Researcher: A lysine on one helix of the target, an HK97-gp10 family putative phage morphogenesis protein from Peptostreptococcaceae, points its charge toward our nanobody.

The target sequence is MEIKITSDAEKILKKFNNTATVEKDVSKLVKDTLYNIEKDAKRDCPVDTGRLRGSITTNIISTYSGEVGTNVEYADYVNSGTRYQEAQPYFDSAVENNEDKFNDTLDEIIERLLE

The starting nanobody is QVQLVESGGGLVQAGGSLRLSCAASGNLSSFAIVGWYRQTPGSQRELVATIVSVRGRFAGNTNYVDSVKGRFTISGDNAKNTVYLQMSSLKPEDTAVYYCNLGRLVLRSLGLDEYWGQGTQVTVSS

This is the structural model for those sequences.
């Protein structure tokens, strides 16, 4: 189960004139957001053993790209539920909790460059 | 999900004018860069012009490739979610397929963060 900011973000941001300033601020926003998603997913993860919680990790792939995820095979069943188990959407909720802040901060970064 | 539909292409004599339109369906959301690219057979797509959208509305920050500066103008209509490329003083070398592109940075996607229109042919005869 993974959440990614795609590798094509770099291509989009290079179309912008002041790429050095945008690169620094957006890269920080991406990293901070992914780590906050990891933190929230771990906090909200319904664990009785800690294996799932401990497996949730952030991997920074490039300047504008990274992922938060887990290799634990039952993680999807916990998040989405089954016919025998109620959904506990710890991962989806972690993303939702950070989405508005990500968008607002990105807009702020861009607006300052348009002044 | 965003869909982009270009229109306004056609055949025009050198020195003439055309206006291309790129209608976006869907929510532009917060930050986006909308642009026009052009491509001739056997070549890579070339960036022509860009406009920035922030907080769901087109801003006045525009950029142009040198070869079209002073001749082409990119603009946006927030009410219609539409970006225009006004092309003036057209030259035979402007002949290409013109593509609309929208790119944005999204938190929630294993899918596309970039969208392309179908393209519209512009042919400038001498």

Numbering is sequential along each chain, not an antibody scheme. How do they meet?

Modeller: Every structure and binding outcome here is computed, not measured. That lysine, K15, pairs with binder Y37, N101 and E114. Binder F31, I33, V52 and L105 cover a hydrophobic patch including target I12, F16 and L106, while binder R55 and R108 reach target acids.

Researcher: Does the binder mutation pair F31→L + A59→N favour or disfavour binding?

Modeller: It strongly disfavours predicted binding, leaving no reliable complex. F31 in CDR1 lies against target I12, L106 and I110, where leucine may fill less space, though A59 changes too.

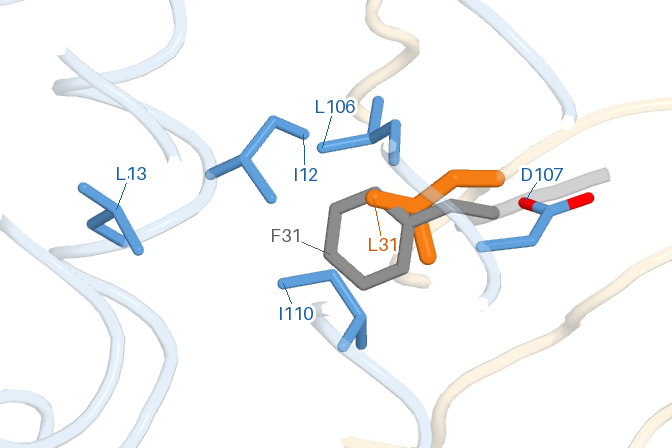
F31→L, old side chain gray and new orange, with target I12, L106 and I110 in blue. The close-ups each come from a single predicted structure, whose polar contacts are dashed; only those that persist from model to model count as bonds in the text.

Researcher: Could R55→N + L105→I + R108→Y + E114→N give a tighter hold?

Modeller: No, a far looser predicted hold, with no trustworthy pose. The neutral replacements cannot keep R55's salt bridges to target D107 and E111, R108's to E96 and E99, or E114's to K15, which plausibly matters.

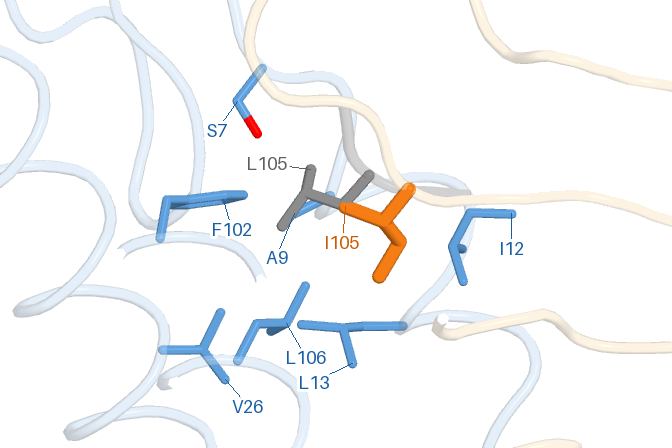
L105→I near target A9, F102 and L106.

Researcher: Is complex formation favoured by F31→S + V54→A + G103→P + D113→T?

Modeller: Heavily disfavoured in the prediction, with placement uncertain. Shrinking F31 and V54, both against target I110, probably strips away hydrophobic cover, and proline may also strain CDR3.

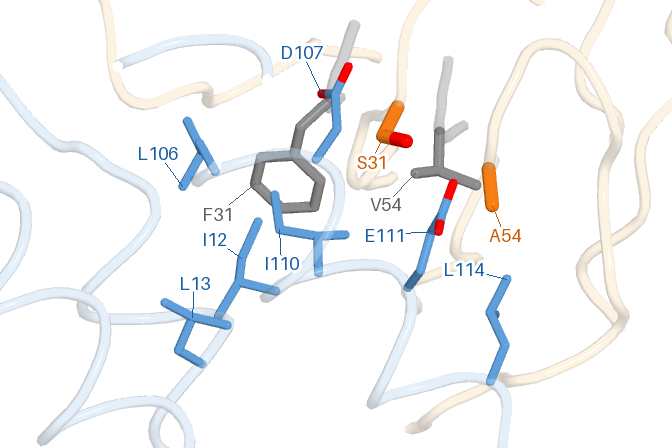
F31→S and V54→A near target I12, L106 and I110.

Researcher: What does A59→I + R108→K do to binding?

Modeller: Predicted binding is about unchanged. Isoleucine in CDR2 rests more fully on target L114, but lysine loses arginine's bridges to E96 and E99. The effects may cancel, and the start remains the reference.

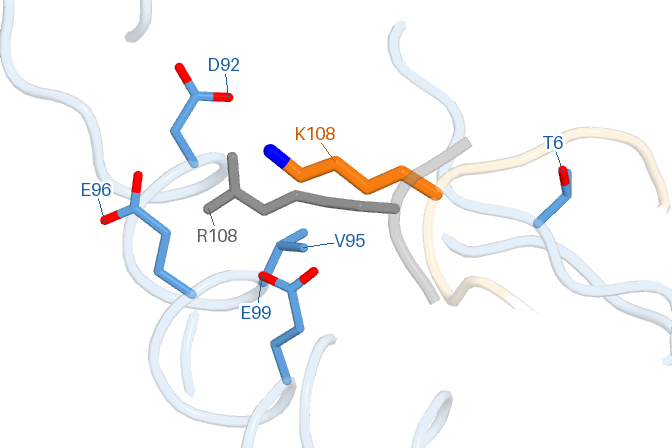
R108→K near target V95, E96 and E99.

Researcher: Could F31→V + G111→K tighten the hold?

Modeller: No, the predicted hold loosens. Valine still meets target L106 and I110 but loses I12 and the backbone hydrogen bond to D107, suggesting a poorer fit. The lysine only grazes target D8.

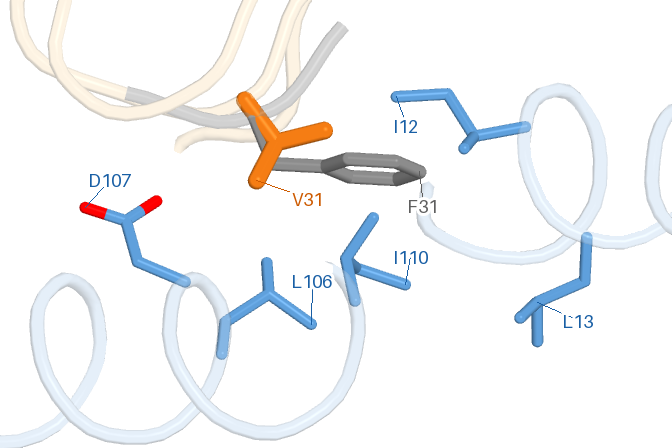
F31→V near target I12, L106, D107 and I110.

Researcher: Does the complex form more readily with S30→R + V52→F + G111→S + D113→Y?

Modeller: Much less readily, by prediction, and no dependable pose emerges. V52 in CDR2 sits against target F16, where a ring might crowd, but the cause is unresolved.

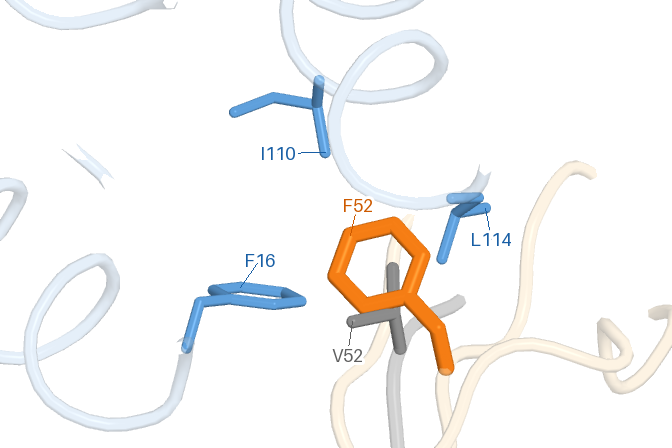
V52→F near target F16, I110 and L114.

Researcher: Comment on V54→I + L105→R + L110→A + D113→E.

Modeller: It sharply disfavours modelled binding, without a credible complex. L105 in CDR3 nestles among target A9, F102 and L106. Burying a charge there is probably costly, though this step doesn't isolate it.

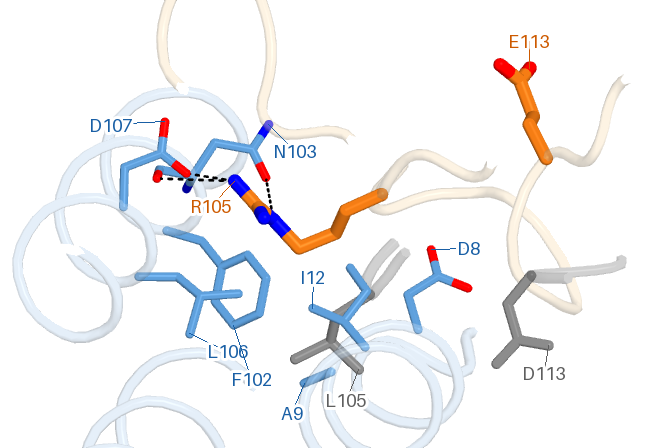
L105→R and D113→E near target D8, A9, F102 and L106.

Researcher: Could S30→P + I33→Y + R108→S + D113→Y grip more tightly?

Modeller: No, the predicted grip is far weaker and the pose uncertain. Tyrosine may be too large for I33's place among target I12, K15 and F16, and serine gives up R108's salt bridges.

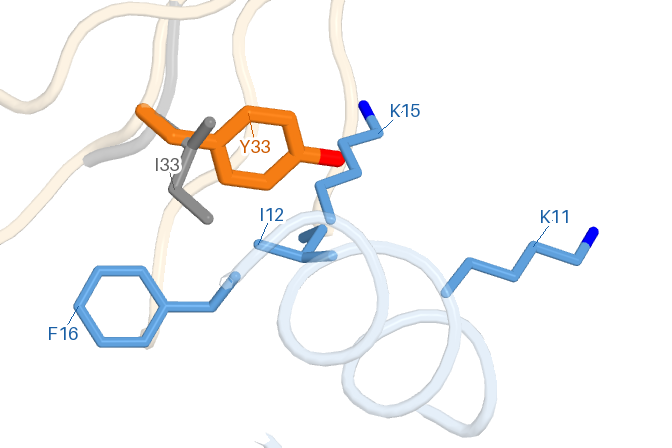
I33→Y laid onto the earlier design's pose, near target I12, K15 and F16.

Researcher: Is complex formation favoured or disfavoured by S30→H + L110→G?

Modeller: Favoured, the prediction says, so this becomes the reference. Where serine barely reached, histidine in CDR1 leans on target N103 and hydrogen-bonds to D107. Glycine gives up leucine's contact with target K4 but may let CDR3 bend more easily. Either could supply the gain.

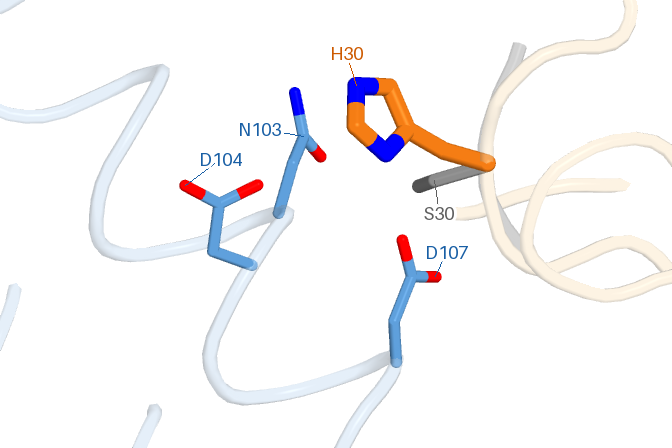
S30→H near target N103, D104 and D107.

Researcher: How does L107→Y + G110→P + G111→P + E114→G affect binding?

Modeller: It disfavours predicted binding, and the pose shifts. Tyrosine leaves L107's site by target T33, E99 and F102 for T6, and E114's bridge to K15 disappears. The prolines may reshape CDR3, whose new backbone bonds apparently don't compensate.

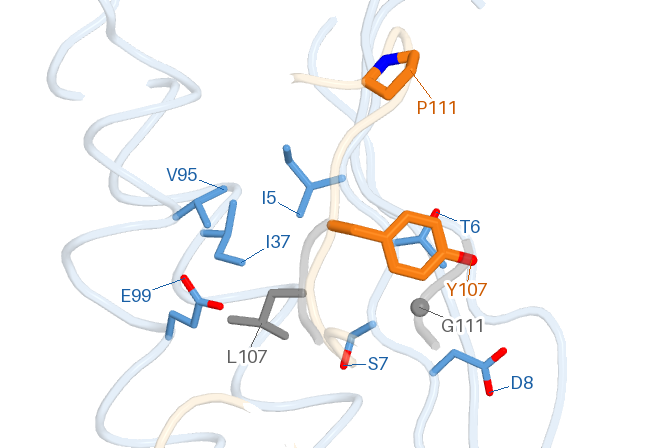
L107→Y and G111→P near target I5, T6, D8 and E99.

Researcher: Could H30→S + V52→F + G110→L + G111→S strengthen the hold?

Modeller: No, the modelled hold is far looser. Phenylalanine keeps target F16 and adds I110, L113 and L114, so extra contact is not enough. Serine loses H30's bond to D107, and undoing both earlier mutations probably contributes.

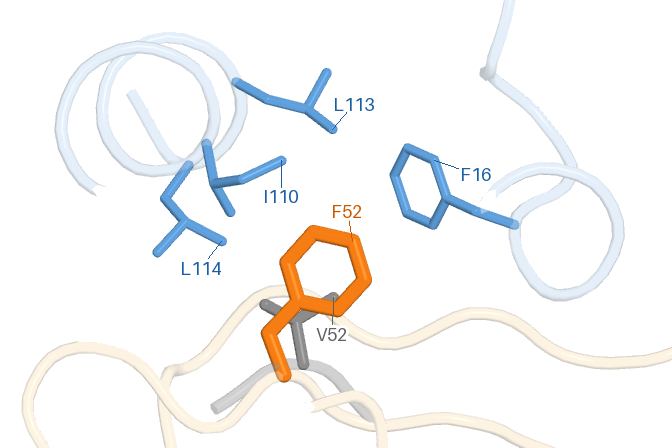
V52→F near target F16, I110, L113 and L114.

Researcher: Is the complex favoured by S29→R + A32→S + V106→S + L112→I?

Modeller: Favoured in the prediction, giving a new reference. L112 in CDR3 had no steady partner, whereas isoleucine settles against target D8, K11 and I12. That may help, but the other mutations, whose contacts hardly change, could act through loop shape.

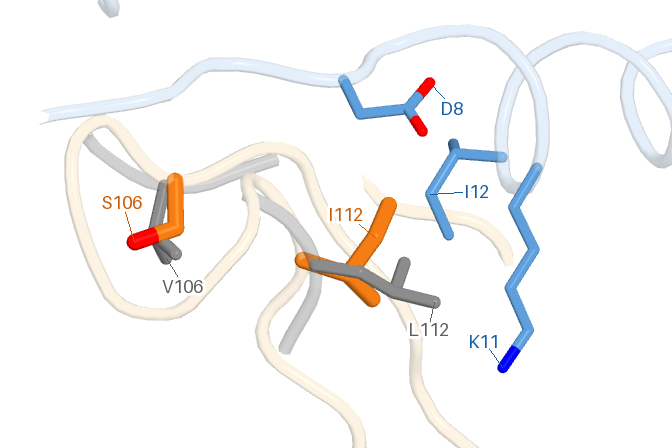
L112→I and V106→S with target D8, K11 and I12.

Researcher: Does F31→W + R104→D help or hinder binding?

Modeller: It greatly hinders predicted binding, and the binder finds no convincing position. F31 now fits among target I12, L13, F16, L106 and I110, which tryptophan may overfill. The charge reversal in CDR3 could also contribute.

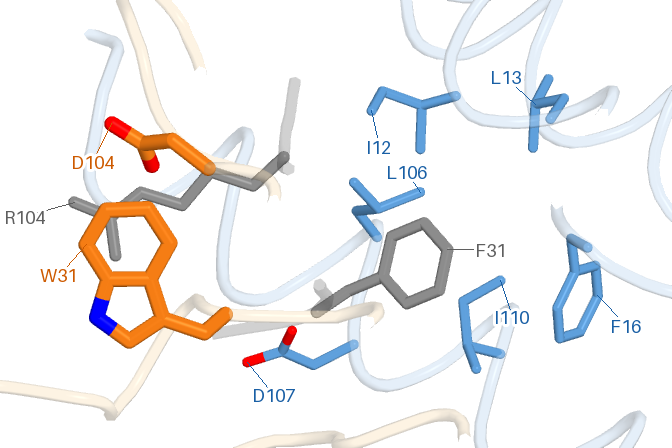
F31→W and R104→D laid onto the earlier design's pose, near target I12, F16 and L106.

Researcher: Could H30→Y + F31→I + V54→L + G103→L hold more tightly?

Modeller: No, a looser hold is expected. Tyrosine bonds to target D100 instead of D107, and isoleucine loses I12, L13 and L106. Binder Y37 also loses its bond to K15, perhaps because L103 intrudes nearby.

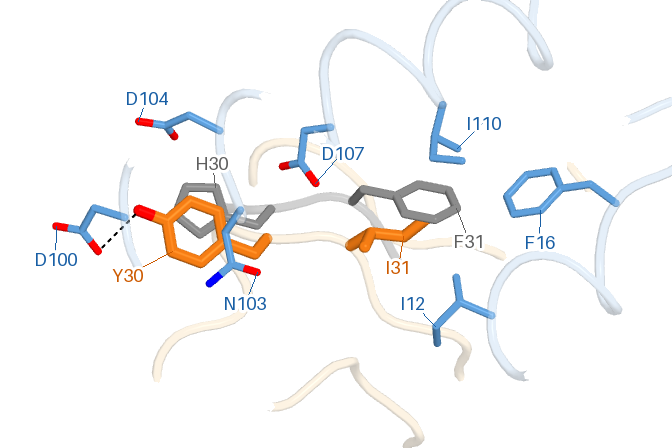
F31→I and H30→Y near target I12, F16, D100 and D107.

Researcher: Is formation favoured or disfavoured by H30→S + S106→V + G110→L + I112→L?

Modeller: Strongly disfavoured, as modelled. These reversions remove the histidine's bond to target D107, and L112 keeps K11 and I12 but not D8. Those modest changes don't fully explain so large a drop.

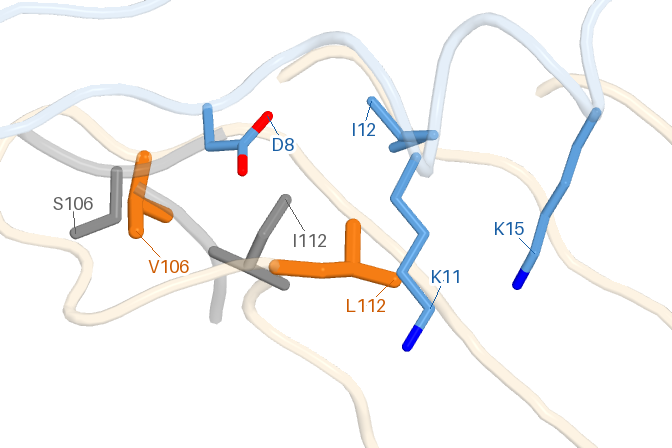
I112→L and S106→V with target D8, K11, I12 and K15.

Researcher: Comment on T50→A + R57→Q + S106→G + L107→V.

Modeller: It disfavours predicted binding. Glutamine loses R57's salt bridge to target E111. The shorter valine keeps F102 and gains I5 but loses T33 and E99, while binder L105 and I112 slip off I12, suggesting a less well seated CDR3.

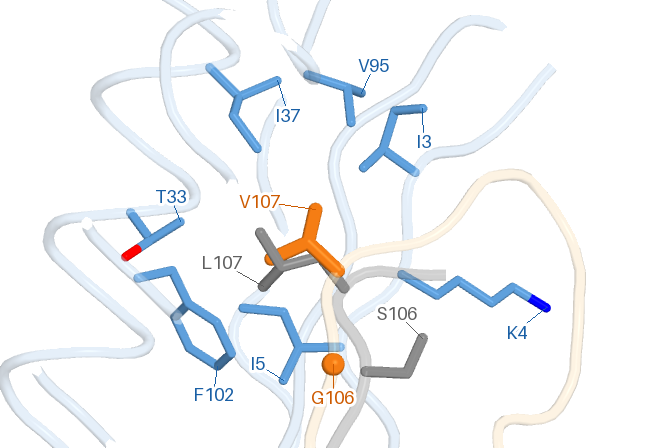
L107→V and S106→G near target I5, T33 and F102.

Researcher: Could R29→S + H30→S + G110→L + I112→L firm up the hold?

Modeller: No, the computed hold is looser. Serine at 30 keeps target N103 but loses the D107 bond, and L112 loses K11. Reverting 30 and 110 together again accompanies a decline, which suggests that pair matters.

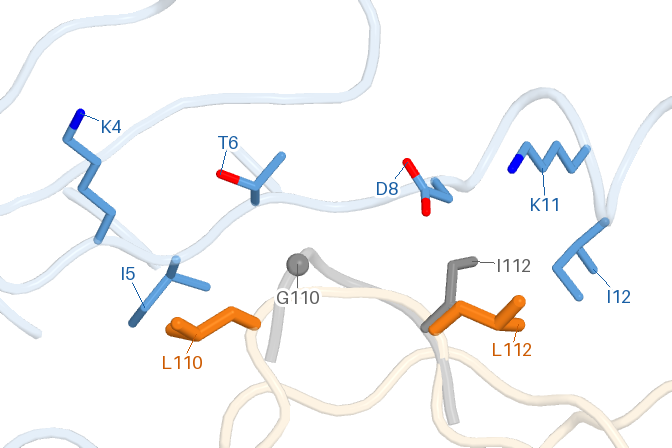
I112→L and G110→L near target K4, T6, D8 and I12.

Researcher: Is complex formation favoured by S53→L + G103→A + I112→L + D113→E?

Modeller: Favoured in the prediction, making this the reference. Alanine and L112 both rest against target K15, and binder T50 gains a hydrogen bond to its backbone. L53 brushes target I110, and E113 has no steady partner. Enclosing the lysine plausibly outweighs F31's lost contacts with L106 and D107, though no single mutation can be credited.

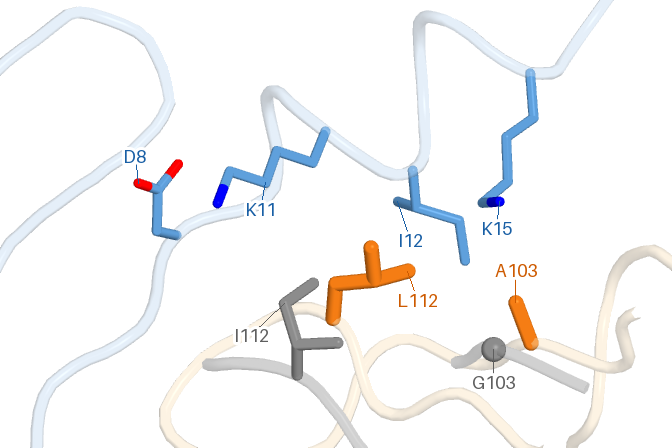
I112→L and G103→A near target K11, I12 and K15.

Researcher: Which design is best overall?

Modeller: That one, with a confidently modelled interface and far better predicted binding than the start. It carries S29→R + S30→H + A32→S + S53→L + G103→A + V106→S + L110→G + D113→E.

Its sequence is QVQLVESGGGLVQAGGSLRLSCAASGNLRHFSIVGWYRQTPGSQRELVATIVLVRGRFAGNTNYVDSVKGRFTISGDNAKNTVYLQMSSLKPEDTAVYYCNLARLSLRSGGLEEYWGQGTQVTVSS

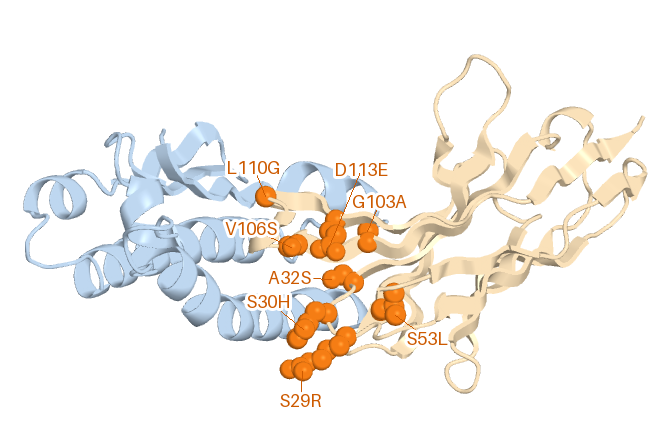
The final complex, target pale blue and binder pale orange, with side chains that differ from the start as orange spheres.

Researcher: What does this target want from a binder?

Modeller: The predictions favour surrounding target K15, with binder Y37, N101 and E114 at its charged tip, T50 and N63 at its backbone, and small A103 and aliphatic L112 alongside. They favour medium hydrophobic side chains at binder 33, 52, 105 and 107 for target I12, F16, F102 and L106. At the acidic rim, binder H30 bonds to D107, and R55 and R108 pair with E111 and E99. Glycine at binder 110 allows a backbone bond to target D8.

They also favour keeping binder F31, since every design replacing it fares worse, although it is less engaged in the final pose. Designs with rings at 33 or 52, a charge at 105, prolines in CDR3 or several salt bridges removed also fare worse. Mutations always come in groups, so each of these warnings is an inference.